The target is the protein of an S-Ena type endospore appendage, a fiber found on the spores of some Bacillaceae. The binder, a nanobody of 113 residues, meets it at a site of strands and loops that mixes acidic side chains with aromatic and aliphatic ones.

Target sequence: MSKKKHKKHKKHKKHKSDVSTINKNCGNICGNLQLDNQVPKLDIWEIYHEKDATVFVSVYNSPTSTDSIKVQAFRKDGSSLFFNVPPGNTSSGTVDYAELIRVSRVNQGTIEGRFCLDINFQTNKD

Starting nanobody: QVQLVESGGGLVQPGRSLRLSCAASGYISDYKRLAWYRQAPGKQRELVASIYRNGSTYYADSVKGRFTISRDNGKNTVYLQMNSLKPEDTAVYYCNVRPPDYWGQGTQVTVSS

The two are predicted to dock like this:
Amino acid sequence: MSKKKHKKHKKHKKHKSDVSTINKNCGNICGNLQLDNQVPKLDIWEIYHEKDATVFVSVYNSPTSTDSIKVQAFRKDGSSLFFNVPPGNTSSGTVDYAELIRVSRVNQGTIEGRFCLDINFQTNKD
Amino acid sequence: QVQLVESGGGLVQPGRSLRLSCAASGYISDYKRLAWYRQAPGKQRELVASIYRNGSTYYADSVKGRFTISRDNGKNTVYLQMNSLKPEDTAVYYCNVRPPDYWGQGTQVTVSS
């Protein structure tokens, strides 16, 4: 942001002009999940800069999995929330001020699944 | 809960250097983000520099090129090297770690001719 005060709206919005409190500079990140004894958890997203982020997280757990996926989100203030995704299901959530998204096994089974994240950086004052 | 203790502040002439240290009572490697903030009289506390677990750093525009944040996980200490000090750098400097946020008590830095 070296000259953040001079930045024009370079990165956002080709079609929508919604310039409210959410920067249109969002990213979609999708990937496959394979969790087992060798990889019992993954940090699928982590912030490395000072901007605040709202993350929409969606996690699918394949019916072939033998365990639920625990989705845990850590926020900037140190608080966290989580939800579990049983085999054959998809669950999603929204996390404001997200710092880290982690997926793990609930027990000691194997997981086949996938995730998608939609990351929106906020431009409003804190 | 971790306790943070800043040291290294003092009175210095413009153009000189100081190195601030922040000793932690617990492991700083447990925290994703380590930072230095400062607060001048009558002003809001502002972020000066931060360092993330992956080595990425951030510096406020007013200190970029002059200040360097670093860490020594073995000594559980966070540093702020402050070169080419200016009167505008006069403030109480606070060490911070998160998540969650823990703060030190602050150390005074005064830059005056």

Residues are numbered sequentially along each chain, without an antibody numbering scheme. All structures and effects on binding here are computed, judged from a predicted interface rather than measured.

The target's strands supply Asp43, Glu46, Phe74, Gly78, Glu99 and Leu100, and its loops supply Ile47, Tyr48, His49, Glu50 and Lys76. At the outset, the binder surrounds target Glu50 with Arg33, Leu47, Ser50, Tyr52 and Tyr58. Each step mutates the running best, initially this starting nanobody, and is compared with it.

## Step 1: P99W and D101T

Predicted effect on affinity of P99W with D101T: beneficial. In CDR3, Pro99 only grazes the target's Gly78 and Glu99, whereas Trp99 lies against Phe74, Gly78 and Leu100. Asp101 brushes the target's Asp77, while Thr101 makes no lasting contact, and binder Arg98 stops resting on target Lys76. Either added nonpolar contact or removal of a negative charge near an acid could explain the gain. Both mutations are carried forward.

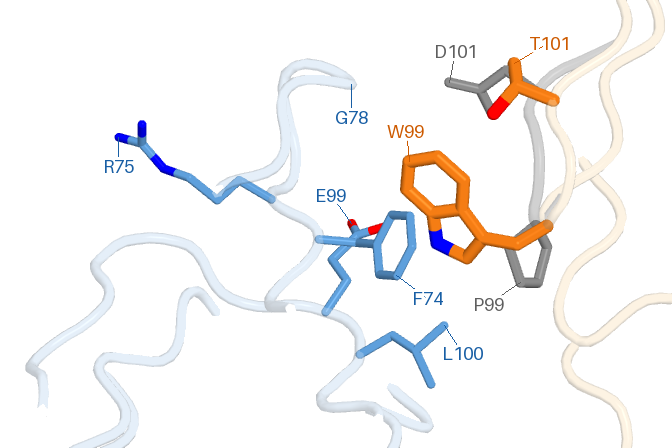
P99W and D101T near target Phe74, Gly78 and Leu100, with the old binder laid onto the new pose; old side chains are gray, new ones orange and target residues blue. Here and below, any dashes link polar atoms that lie close in one sampled model; some don't hold up in repeat predictions, and the text doesn't count them.

## Step 2: R98D

With R98D, the binder likely ranks far below the running best. Arg98 in CDR3 forms a salt bridge with the target's Glu99 and a hydrogen bond to its Lys76 backbone. The variant cannot be placed reliably, plausibly because aspartate is too short for these partners and sets one acid against another. Arg98 stays.

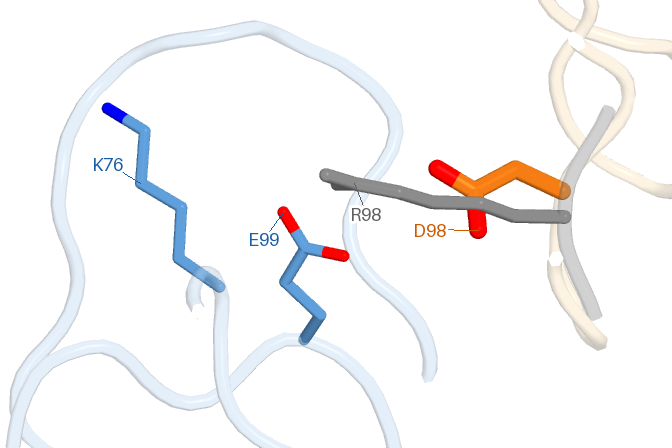
R98D beside target Lys76 and Glu99, with the variant laid onto the earlier pose.

## Step 3: R33K and Y52K

When R33K and Y52K are put into the binder, predicted affinity falls sharply. Arg33 in CDR1 forms a salt bridge with target Glu50. Tyr52 in CDR2 lies along the target loop from Ile47 to Glu50, hydrogen bonding to Glu50 and the His49 backbone. Two lysines offer positive charge but neither the guanidinium group nor the ring, and no dependable pose emerges. The pair is dropped.

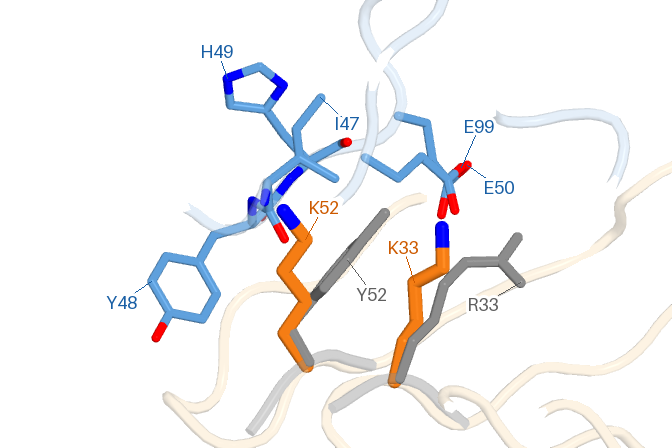
R33K and Y52K by target Ile47 to Glu50, with the variant laid onto the earlier pose.

## Step 4: R33S and R53Q

The model suggests that R33S with R53Q leaves affinity much lower than before. Serine cannot reproduce the salt bridge from Arg33 to target Glu50, and glutamine replaces Arg53 of CDR2, here only in fleeting contact with target Glu46. The binding mode becomes uncertain, perhaps because two positive charges are withdrawn from an acidic surface. Both arginines stay.

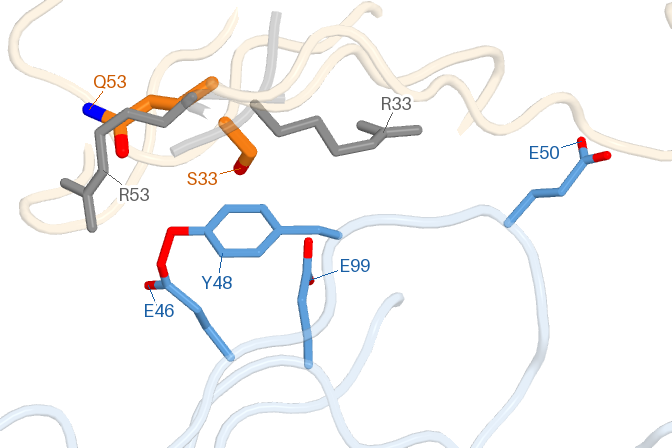
R33S and R53Q with target Glu46, Tyr48, Glu50 and Glu99.

## Step 5: N54A

In the N54A variant, the interaction with the target is predicted to weaken. Asn54 in CDR2 rests against target Tyr48, as does Ala54, and binder Ser56 even gains a hydrogen bond to the Tyr48 backbone. These contacts do not account for the loss. Asn54 is retained.

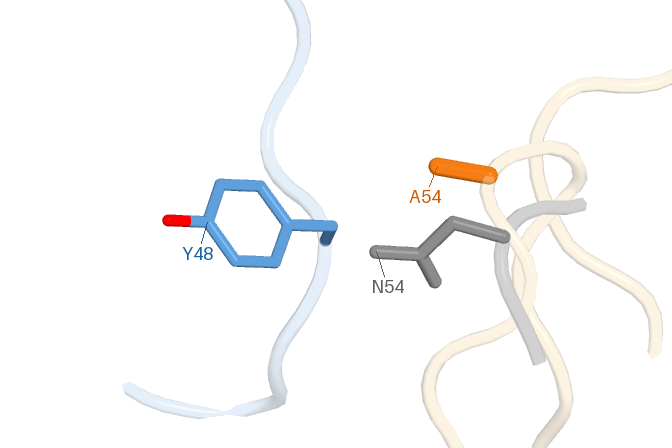
N54A next to target Tyr48.

## Step 6: Y52Q and N54Y

The computed outcome of Y52Q with N54Y is a large loss of binding. Glutamine can form hydrogen bonds, but it lacks the flat face that Tyr52 presents to the target's Ile47 to Glu50. Tyr54 meanwhile adds bulk where asparagine met target Tyr48. The model finds no convincing arrangement, so neither mutation can be assessed separately, and both are discarded.

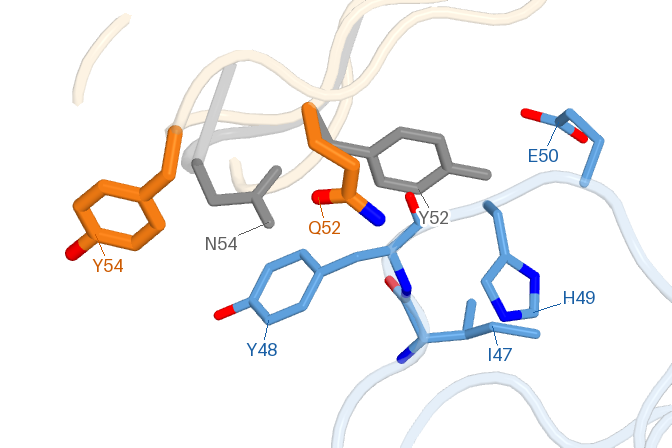
Y52Q and N54Y by target Ile47 to Glu50, with the variant laid onto the earlier pose.

## Step 7: S56N

Expected effect on affinity of S56N: beneficial. Ser56 in CDR2 hardly reaches target Tyr48, whereas Asn56 forms a hydrogen bond to its backbone. The longer amide side chain probably spans the gap more comfortably than a serine hydroxyl. S56N joins the running best.

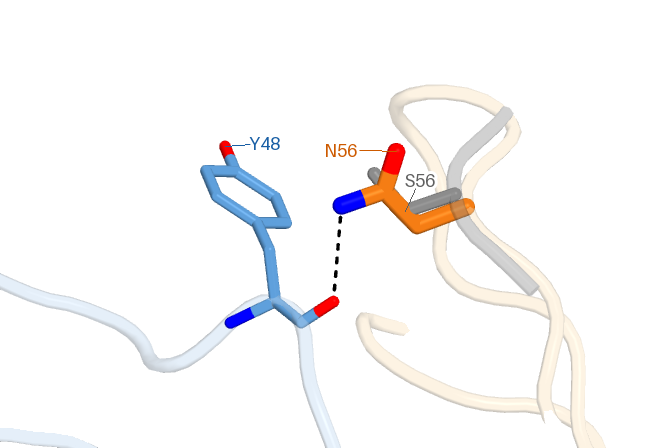
S56N next to target Tyr48.

## Step 8: N54Y

With N54Y alone, the binder likely ranks below the running best. Tyr54 sits against target Tyr48 just as Asn54 does, so the extra ring brings no new partner. Since both a smaller and a larger side chain fare worse, asparagine may suit the local shape of CDR2, although the contacts do not show this. Asn54 stays.

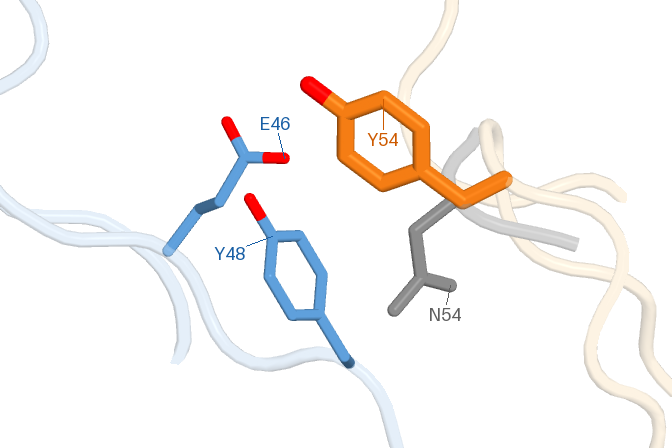
N54Y with target Glu46 and Tyr48.

## Step 9: Y52R and R98Y

Putting Y52R and R98Y into the binder makes predicted affinity fall steeply. The pair removes the Tyr52 ring from the target loop around His49 and takes away the charge with which Arg98 pairs with target Glu99. No trustworthy pose results. Although the overall composition is unchanged, ring and charge apparently need their particular places, and the pair is set aside.

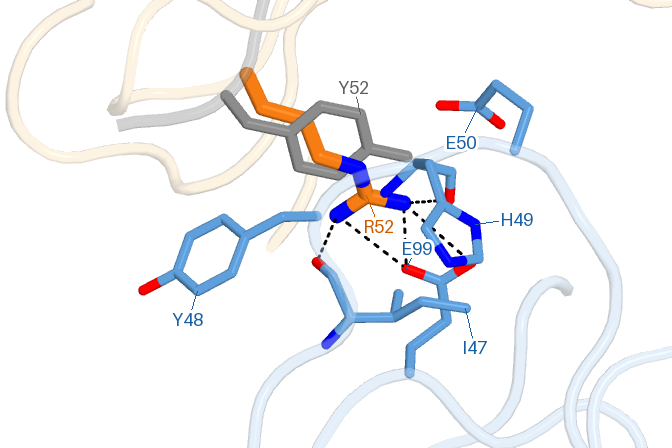
Y52R with target Ile47 to Glu50 and Glu99.

## Step 10: N54S and W99P

The model suggests that N54S with W99P leaves affinity lower than before. Ser54 keeps the contact with target Tyr48, and Pro99, like Trp99, meets target Phe74 and Leu100. Binder Arg98 also settles against target Glu99. The contacts offer no clear cause; a cost from serine would fit the other replacements of Asn54, but it is not isolated here. Neither mutation is kept.

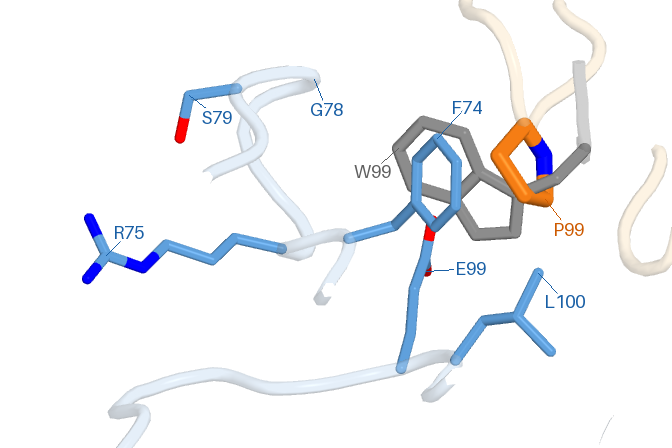
W99P with target Phe74, Gly78, Glu99 and Leu100.

## Step 11: K32L and W99P

In the variant with K32L and W99P, the interaction is predicted to be greatly strengthened. Lys32 in CDR1 forms salt bridges with target Asp43 and Glu46 and touches Leu100. Leu32 gives these up and nestles against the target's Glu46, Tyr48 and Glu99, while Pro99 maintains the contacts with Phe74 and Leu100.

Elsewhere, binder Arg53 now pairs with target Asp43, Asn56 leans on target Tyr48, and Arg98 lies against target Glu99. Leucine may fit well between the ring and the nonpolar stems of the glutamates, leaving arginine to satisfy the acids. No variant tests it alone, however, so the gain belongs to the pair. Both mutations are carried forward.

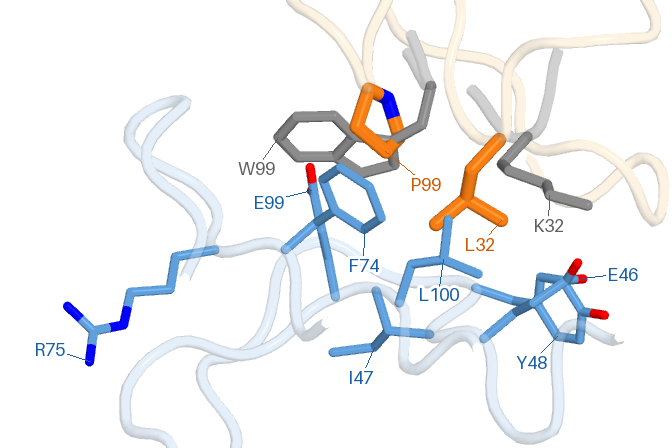
K32L and W99P with target Glu46, Tyr48, Phe74, Glu99 and Leu100.

## Step 12: R33Y and R53L

The predicted outcome of R33Y with R53L is a large loss of binding. The salt bridges from Arg33 to target Glu50 and from Arg53 to target Asp43 and Glu46 all disappear. Tyr33 merely skims Glu50, and Leu53 skims Tyr48. Binder Leu32 gains target Leu100, but Tyr52 and Asn56 lose some contact with the target loop. Neutral side chains seem poorly suited to these acids, and the arginines remain.

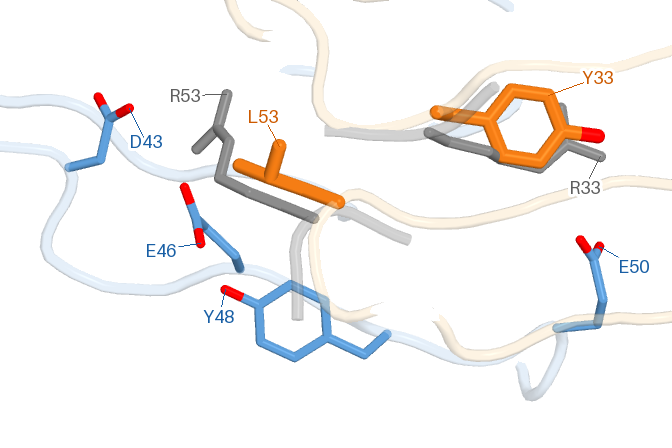
R33Y and R53L with target Asp43, Glu46, Tyr48 and Glu50.

## Step 13: Y58H

Effect on affinity of Y58H: none expected. Tyr58 in CDR2 rests against target Glu50, and His58 does the same. The smaller ring appears to be enough for this contact, but with no advantage to be had, the running best keeps Tyr58.

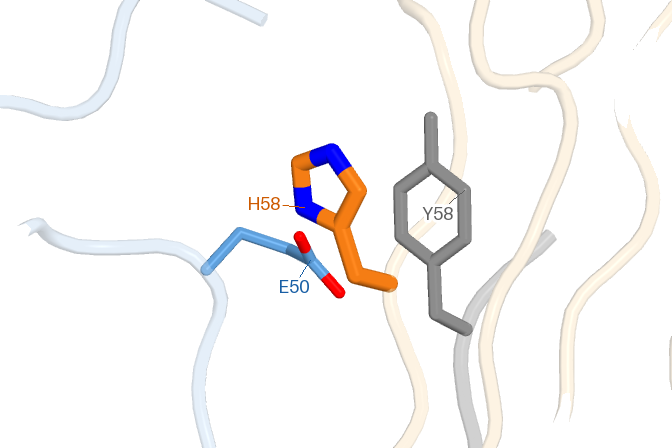
Y58H next to target Glu50.

## Step 14: Y58W and P99I

With Y58W and P99I, the binder likely ranks below the running best. Trp58 preserves the contact with target Glu50, while Ile99 keeps proline's partners, target Phe74 and Leu100, and adds Glu99. The contacts leave the decline unexplained, and show that touching more of the target need not improve a prediction. Both mutations are dropped.

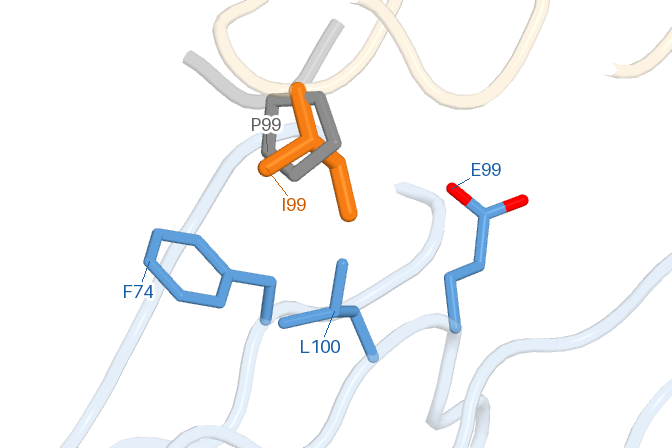
P99I with target Phe74, Glu99 and Leu100.

## Step 15: L32E and R53Y

When L32E and R53Y enter the binder, expected affinity falls sharply. Glu32 puts a negative charge where leucine lay against target Glu46, Tyr48 and Glu99, and Tyr53 cannot form arginine's salt bridges with target Asp43 and Glu46. The variant has no well-defined pose, plausibly through repulsion from this acidic patch. It is not retained.

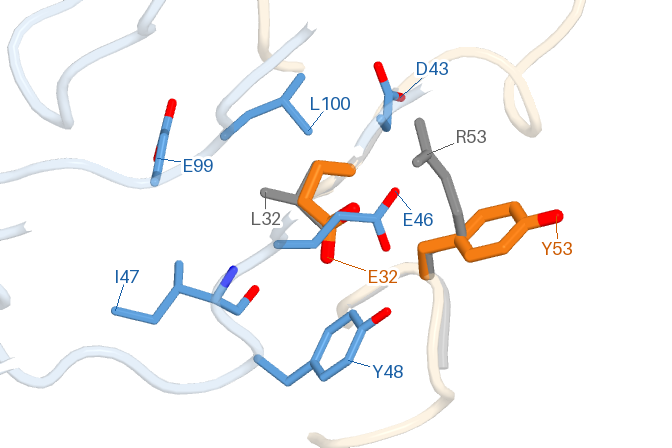
L32E and R53Y by target Asp43, Glu46, Tyr48 and Glu99, with the variant laid onto the earlier pose.

## Step 16: Y52K

The model suggests that Y52K alone leaves affinity far lower than before. Lys52 forms a salt bridge with target Glu50 but gives up tyrosine's broad contact with the loop. Binder Arg33 and Leu47 lose Glu50, and Leu32 loses target Tyr48. New contacts arise from binder Asp30 to target Lys41 and Arg102, though Arg102 also comes close to the like-charged binder Arg53. The ring seems to hold its neighbors in position, which a charge cannot do. Tyr52 stays.

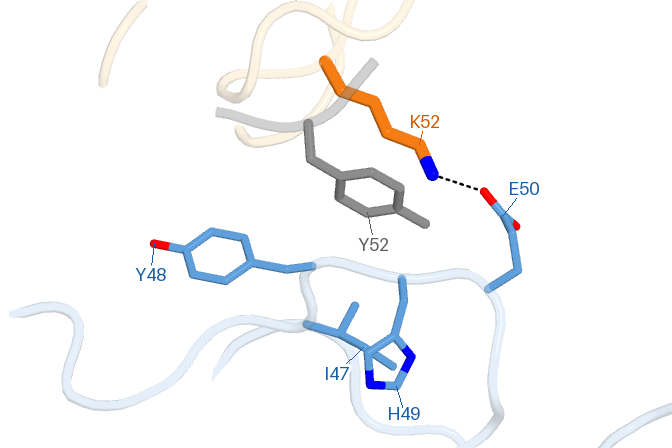
Y52K with target Ile47, Tyr48, His49 and Glu50.

## Step 17: P99L

In the P99L variant, the modelled interaction is weakened. Leucine meets the same target residues as proline, Phe74 and Leu100, so the contacts give no explanation. Proline may help by restraining the CDR3 backbone in this design, although the earlier tryptophan variant shows that it is not indispensable. Pro99 is kept.

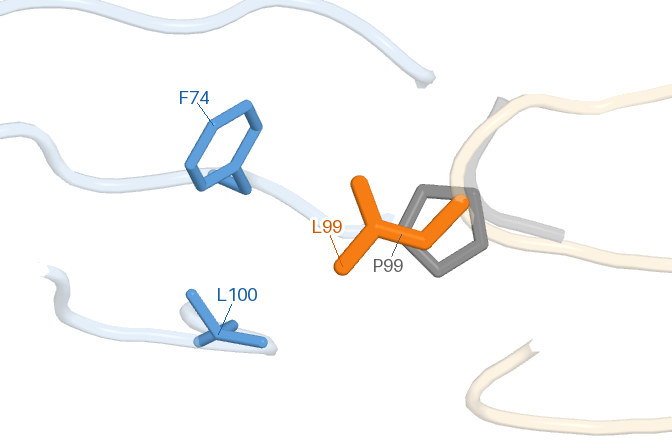
P99L by target Phe74 and Leu100, with the old binder laid onto the new pose.

## Step 18: Y58N and R98W

The computed outcome of Y58N with R98W is a loss of binding. Asn58 no longer holds contact with target Glu50. Trp98 lies against the target's Phe74, Arg75, Gly78 and Glu99, but lacks arginine's salt bridge and backbone hydrogen bond. The binder shifts: Tyr52 gains target Glu99, while Arg33 and Leu47 leave Glu50 and Leu32 leaves Tyr48. The new contacts apparently fail to repay these losses, and the pair is discarded.

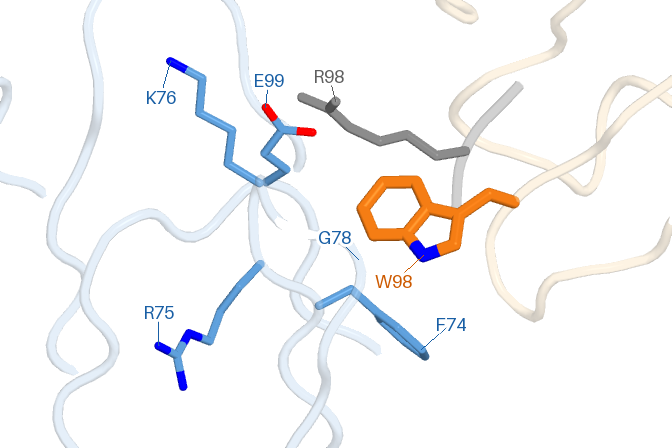
R98W with target Phe74, Arg75, Lys76, Gly78 and Glu99.

## Step 19: Y52V

Predicted effect on affinity of Y52V: strongly detrimental. Val52 reaches only target Tyr48 and cannot make tyrosine's hydrogen bonds to Glu50 and the His49 backbone. Binder Leu47 also loses target Glu50, and Asn56 no longer rests on Tyr48. Nonpolar character alone seems insufficient without tyrosine's length, ring and hydroxyl. Tyr52 is retained.

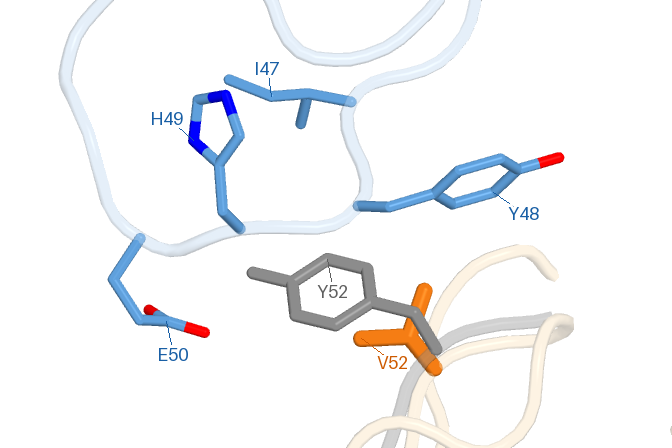
Y52V with target Ile47, Tyr48, His49 and Glu50.

## What the target asks of a binder

The best design overall comes from step 11 and differs from the start by K32L, S56N and D101T. It is predicted to bind far better than the starting nanobody, with a confidently modelled interface.

Final nanobody: QVQLVESGGGLVQPGRSLRLSCAASGYISDYLRLAWYRQAPGKQRELVASIYRNGNTYYADSVKGRFTISRDNGKNTVYLQMNSLKPEDTAVYYCNVRPPTYWGQGTQVTVSS

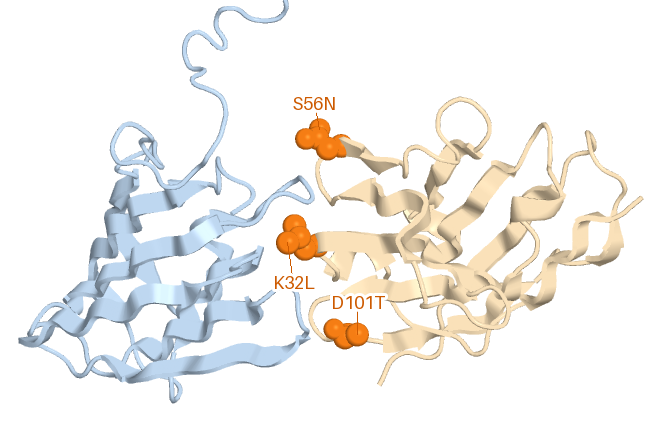
The final complex, with the target pale blue, the binder pale orange and side chains that differ from the start as orange spheres.

The predictions favor a binder that grips the target loop from Ile47 to Glu50, with Tyr52 at the center. Around target Glu50, binder Arg33 supplies charge, Ser50 a hydrogen bond, and framework Leu47 and a tyrosine or histidine ring at 58 close contact. At target Tyr48, they favor asparagines at binder positions 54 and 56.

On the neighboring strands, the favored pattern is Arg53 facing target Asp43 and Glu46, Arg98 facing target Glu99 and the Lys76 backbone, and nonpolar Leu32 between these acids. With Leu32 present, binder Pro99 is preferred to leucine against target Phe74 and Leu100.

The predictions argue against replacing Tyr52, removing the arginines, or bringing negative charge toward the acidic patch, though the evidence for Arg33 and Arg53 comes only from paired mutations. They also give no general reward for extra bulk or for a salt bridge that displaces well-fitted contacts.